# Fitting an antibody to the DUF3349 domain-containing protein of Janthinobacterium

This site poses a problem of mixed chemistry. Across its helices and loops, acidic and basic side chains lie among aromatic rings, small alanines and exposed backbone. A binder has to cover the nonpolar patches while giving partners to the polar groups it takes out of water.

The target sequence: MRLQDTLPPPLSGAARMLRSAYPGGMPDAAYFPVLALLYEHFSDRNLALLVAAVTGKDEARVGNDIHACASSKPEPAAIAAVRSLLERHGLQAVCAEDE

The starting antibody Fv: VH: QVQLQESGPGLVKPSETLSLTCTVSGGSIKDSDHLSGWIRQPPGKGLEWIGSIENSELSYYNPSLKSRVTISVDTSKNQFSLKMNSMTAADTAVYYCARNPMFPKSKSSPYVRKNMIYWGQGTLVTVSS VL: QSALTQPPSVSGAPGQRVAISCTGSSANIGAVLRVHWYQQLPRTAPKLLIYGNKKRPSGVPDRFSGSQSGTSASLVITGLQPEDEADYFCQSYDTKLSSKVFGTGTKVTVL

Every structure and binding verdict here comes from computation, not experiment. Binder residues are marked heavy or light, unmarked residues belong to the target, and numbering runs sequentially along each chain. The parent is the best design so far, initially the starting Fv.

## 1. Heavy Y61Q + heavy K105N + light N53R

Heavy Y61 hydrogen-bonds to N64 through its backbone, and light N53 grazes E75. Heavy K105, in CDR-H3, lies against Y39, bonds to the backbone of Y39 and F42, and forms a salt bridge with D44.

The predicted verdict on this variant is strongly detrimental. No reliable bound structure emerges. Losing the lysine's reach and charge is a plausible cause, but the substitutions cannot be separated.

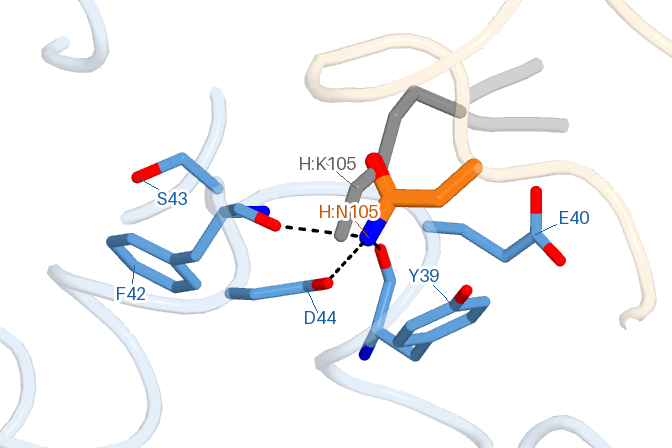
Heavy K105N near Y39, F42 and D44, with the old side chain gray, the new one orange and target residues blue. Each close-up shows one of several predicted models, with close polar atoms joined by dashes; only those that persist from model to model count as bonds in the text.

## 2. Light Y93L

Light Y93, in CDR-L3, rests against F32, N64, D65 and A68. It also hydrogen-bonds to the D65 side chain and the backbone of N64 and D65.

In our computational screen, light Y93L is predicted to weaken binding greatly. The complex no longer settles into a trustworthy arrangement. Leucine is hydrophobic but lacks the flat ring and hydroxyl, so it probably cannot supply both packing and polar bonds.

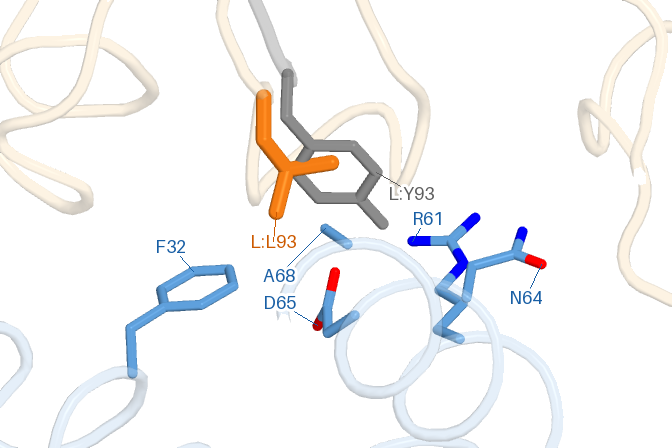
Light Y93L beside F32, N64, D65 and A68.

## 3. Heavy S52P + light Y93G + light S98P

Heavy S52 has no stable target contact, while light Y93 spans F32 and the helix around D65. Light S98 touches and bonds to R61, and its backbone bonds to N64.

Scoring places this combination far below the parent in predicted binding. Its placement is uncertain. Glycine removes the tyrosine side chain, and each proline restricts the backbone and removes an amide hydrogen, so several causes are possible.

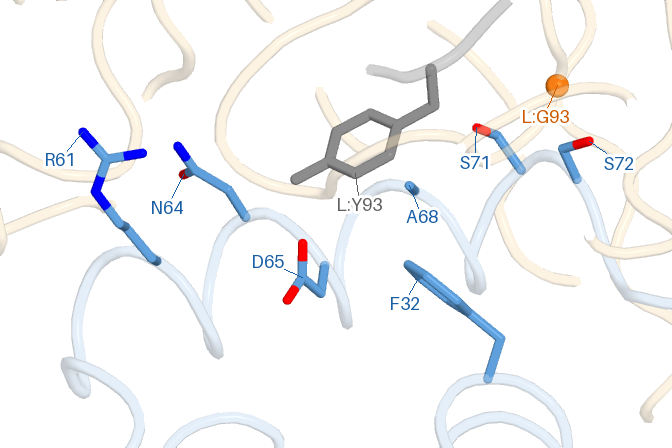
Light Y93G near F32, N64, D65 and A68, with the variant laid onto the earlier design's pose.

## 4. Heavy F103R + heavy K107S + light K96H

Heavy F103 sits against A70, S71 and K73, its backbone bonding to Y39 and A70. Heavy K107 brushes E40, and the backbone of light K96 bonds to R61.

Introduced together, these substitutions are predicted to impair binding. The backbone bonds survive, and heavy R103 adds a bond to the A36 backbone while lying near the like-charged K73. Light S98 switches its hydrogen bond from R61 to D65, and the light L97 backbone picks up R61. These mixed changes identify no culprit.

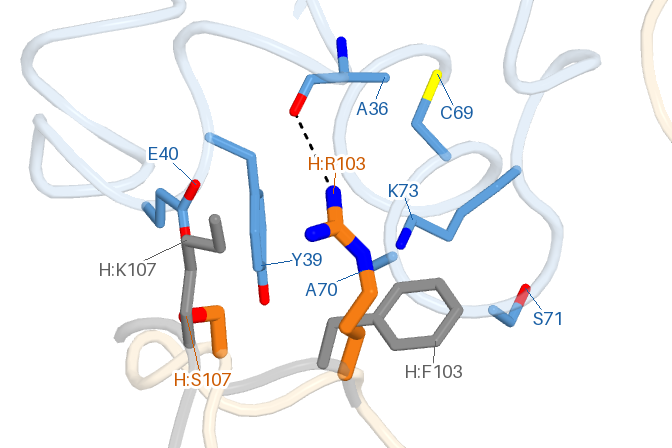
Heavy F103R + heavy K107S with A36, Y39, E40, A70 and K73.

## 5. Light Y93R

Arginine replaces the tyrosine that covers F32 and A68 and bonds to N64 and D65.

With light Y93R, predicted affinity falls sharply. No dependable binding geometry is found. Arginine could in principle pair with D65, but a flexible, charged chain seems a poor stand-in for the ring.

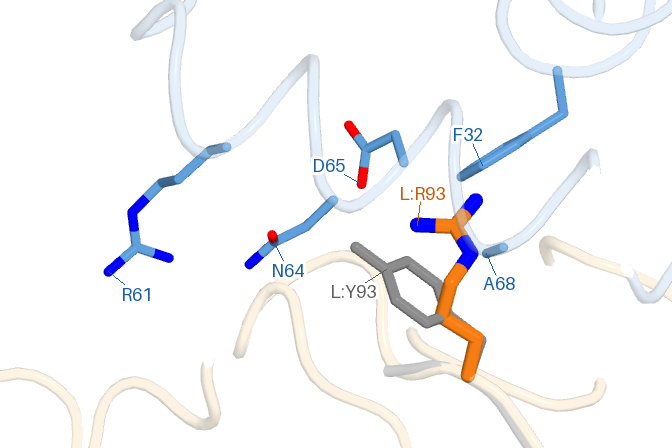
Light Y93R near F32, R61 and D65, with the variant laid onto the earlier design's pose.

## 6. Light L97I

Light L97 makes only glancing contact with R61.

Scored against the parent, this variant is predicted to be essentially inconsequential, and the parent stays. Isoleucine is just as peripheral, which probably explains the tolerance. The bond from light S98 to R61 disappears, suggesting that it contributes little.

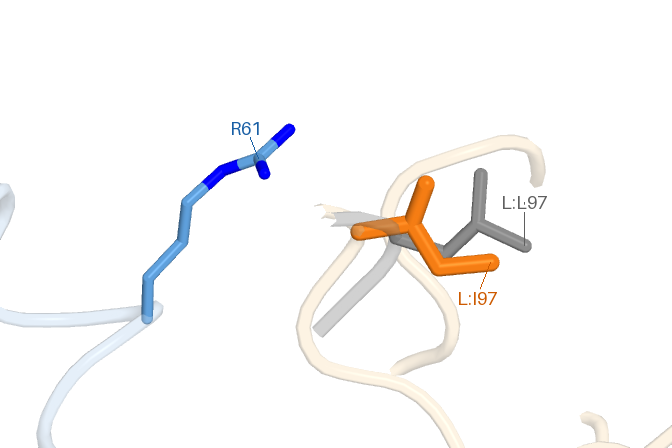
Light L97I next to R61.

## 7. Heavy P101I + heavy S106M + heavy K107T

All of these lie in CDR-H3. Heavy P101 skims A70 and S71, heavy S106 has no lasting contact, and heavy K107 just reaches E40.

The screen predicts much weaker binding. Heavy I101 and M106 hold no steady contact, heavy T107 still grazes E40, and light L33 gains packing on S72. The contacts do not explain the drop, although losing the proline might alter the loop's shape.

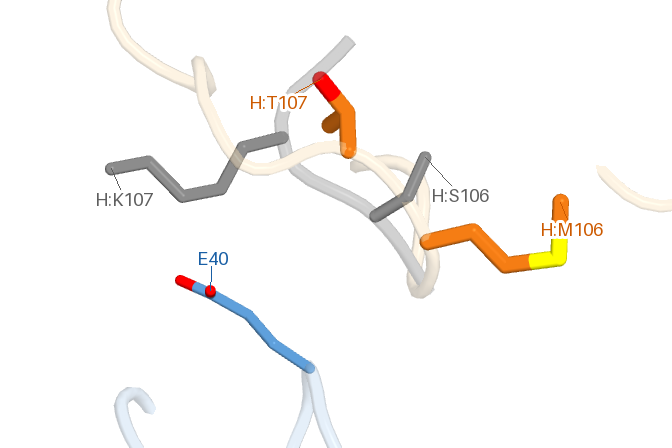
Heavy S106M + heavy K107T with E40.

## 8. Light Y93S

Serine retains a hydroxyl but drops the ring that lies across F32, N64, D65 and A68.

Scoring puts the predicted binding of light Y93S far below the parent's. Serine scarcely meets F32 and A68, and the tyrosine's hydrogen bonds are gone. New contacts from light V32 to A78 and light T95 to Y31 and K57 do not compensate. A hydroxyl apparently needs the ring to position it.

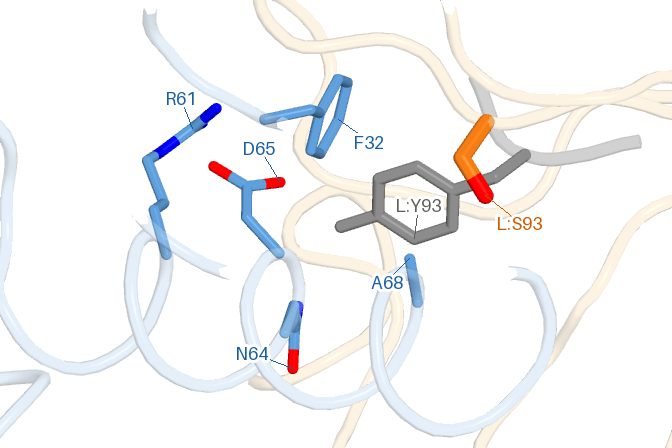
Light Y93S with F32, N64, D65 and A68.

## 9. Light R34N

Light R34, in CDR-L1, forms a salt bridge with E75 and bonds to the backbone of K73 and P74. Its own backbone bonds to S72.

When introduced, light R34N has little or no predicted effect on binding, so the parent is kept. Asparagine preserves the S72 and K73 bonds but loses P74 and E75, while heavy F103 gains packing on S72. The salt bridge looks dispensable, perhaps because water competes for it.

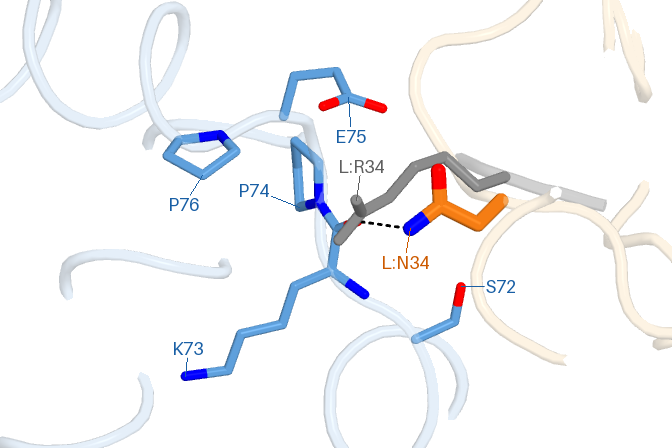
Light R34N along the loop from S72 to P76.

## 10. Light L33Y

Light L33 nestles among F32, A68 and P74.

With light L33Y, the expected affinity falls. The tyrosine finds no stable contact, and neighbouring light R34 loses its bonds to S72 and P74. The larger ring probably does not fit this nonpolar niche and displaces the loop.

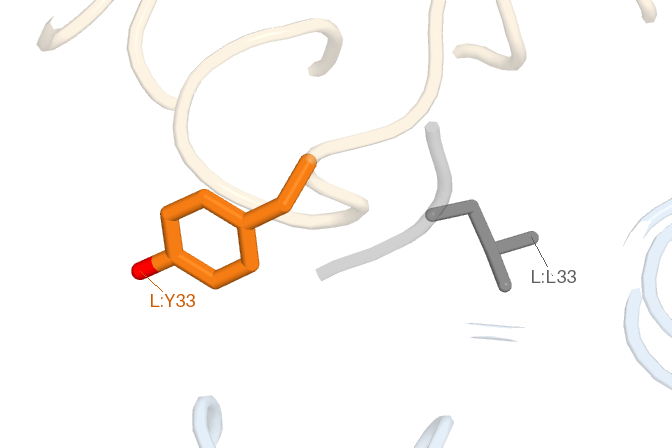
Light L33Y with the old binder laid onto the new pose and no target residue close enough to draw.

## 11. Heavy L58V + light T95D + light S98P

Heavy L58 lightly touches D44 and R45, light T95 leans on F32, and light S98 bonds to R61 and N64.

The computed verdict is strongly detrimental. No credible complex results. Aspartate would put a charge against F32, and proline could disrupt the backbone bond to N64, but neither is tested alone.

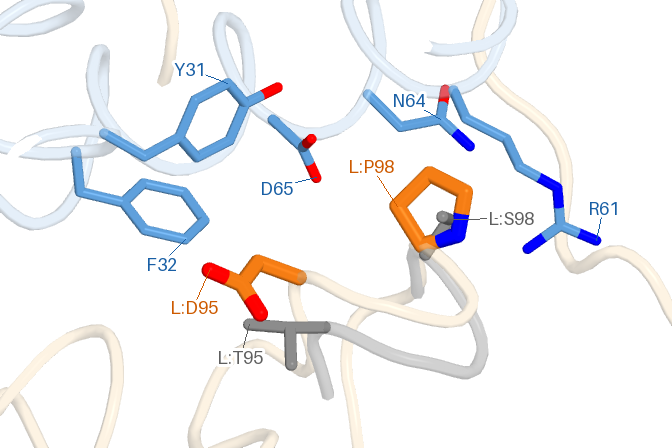
Light S98P + light T95D near F32, R61 and N64, with the variant laid onto the earlier design's pose.

## 12. Heavy F103R

This substitution from design 4 now comes alone, replacing the phenylalanine that lies against A70, S71 and K73.

In the screen, heavy F103R is predicted to strengthen binding, and this design becomes the parent. Arginine keeps the backbone bonds, packs along Y39, A70 and K73, and bonds to the A36 backbone. Its long stem and polar tip apparently outweigh any repulsion from K73. The loss in design 4 therefore points to heavy K107S, light K96H or an effect of the combination.

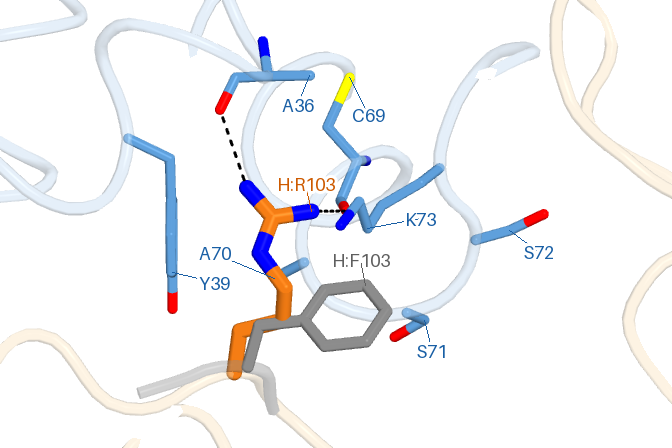
Heavy F103R among A36, Y39, A70 and K73.

## 13. Heavy K105R

In the new parent, heavy K105 contacts Y39 and S43, bonds to the Y39 and F42 backbone, and pairs with D44.

Scoring ranks heavy K105R far below the parent for predicted binding. Arginine holds no steady contact, and heavy Y60 and P101 lose their contacts with N64 and S71, respectively. Charge alone seems insufficient: lysine's compact ammonium group probably fits where the broad guanidinium cannot.

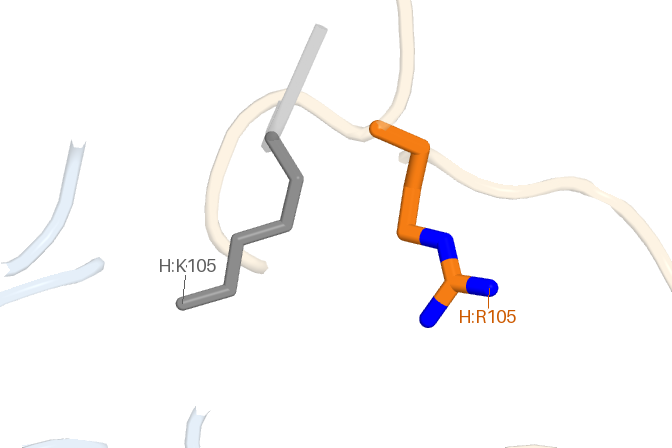
Heavy K105R with the old binder laid onto the new pose and no target residue within drawing distance.

## 14. Heavy L58M + heavy R113Q + light R34K

Heavy L58 now lies against D44 and R45, heavy R113 has no persistent contact, and light R34 engages the loop from S72 to E75.

Together these substitutions improve predicted binding, and all pass into the new parent. Methionine keeps the leucine's contacts, and glutamine makes no steady ones. Lysine retains S72 and the E75 salt bridge but drops the K73 and P74 bonds. Heavy W49 gains packing on H67, and heavy K107 on H41. A subtle reseating may be responsible, but no single substitution can be credited.

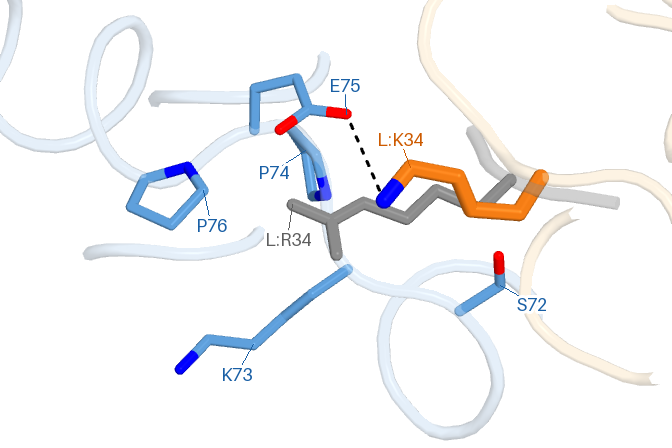
Light R34K beside S72, K73, P74 and E75.

## 15. Heavy M102R

Heavy M102, in CDR-H3, only grazes Y39 and A70.

With heavy M102R, computed affinity rises, and the substitution is carried forward. Arginine hydrogen-bonds to Y39 and forms a salt bridge with D44, likely turning an underused position into a partner for that acid. Heavy S52 also gains H67 and the heavy E57 backbone bonds to R45, though heavy K107 leaves H41.

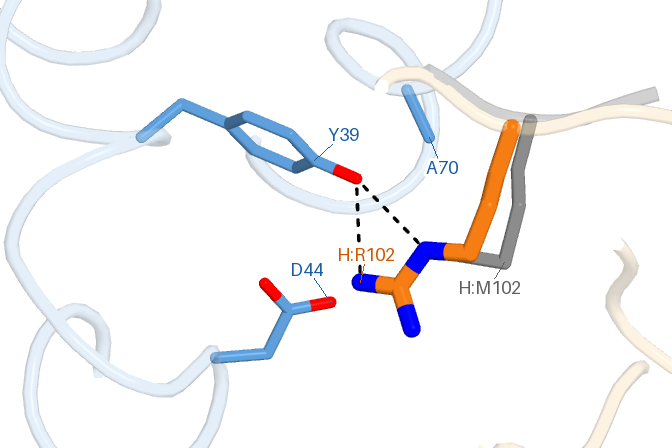
Heavy M102R with Y39, D44 and A70.

## 16. Light Y93Q

Light Y93 still packs across F32, N64, D65 and A68 and bonds to N64 and D65.

Scored against the current parent, this variant is predicted to be detrimental. Glutamine keeps a D65 bond and touches A68, but loses F32 and N64, while heavy R102 loses its salt bridge. Like the other replacements, it seems unable to do the tyrosine's whole job.

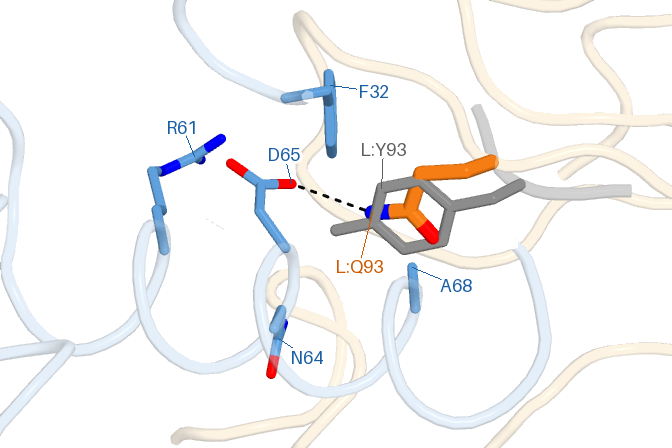
Light Y93Q with F32, N64, D65 and A68.

## What this target wants

Design 15 is the best overall, with far better predicted binding than the start and a confidently modelled interface. It carries heavy L58M + heavy M102R + heavy F103R + heavy R113Q + light R34K.

Its sequence: VH: QVQLQESGPGLVKPSETLSLTCTVSGGSIKDSDHLSGWIRQPPGKGLEWIGSIENSEMSYYNPSLKSRVTISVDTSKNQFSLKMNSMTAADTAVYYCARNPRRPKSKSSPYVQKNMIYWGQGTLVTVSS VL: QSALTQPPSVSGAPGQRVAISCTGSSANIGAVLKVHWYQQLPRTAPKLLIYGNKKRPSGVPDRFSGSQSGTSASLVITGLQPEDEADYFCQSYDTKLSSKVFGTGTKVTVL

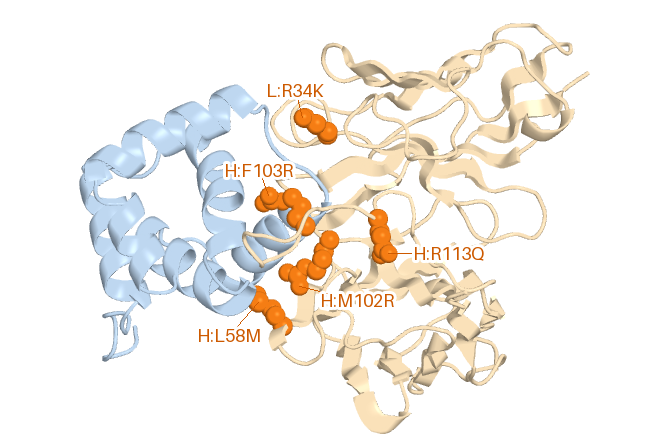
The final complex, with the target pale blue, the binder pale orange and side chains that differ from the start as orange spheres.

The predictions favor long, positive CDR-H3 side chains around Y39, E40 and D44. Arginine suits heavy 102 and heavy 103, the latter also pairing with E40 in the final model. Heavy 105 calls for lysine, which reaches both D44 and the nearby backbone.

Around F32 and A68, they favor tyrosine at light 93, combining a ring with hydrogen bonds to N64 and D65, and a compact hydrophobic residue such as leucine at light 33. Light 34 and light 97 appear more forgiving.

The models argue against replacing light Y93, putting a bulky ring at light 33, or treating lysine and arginine as interchangeable at heavy 105. Proline at light 98 and replacement of heavy P101 also deserve caution, although both were tried only alongside other substitutions.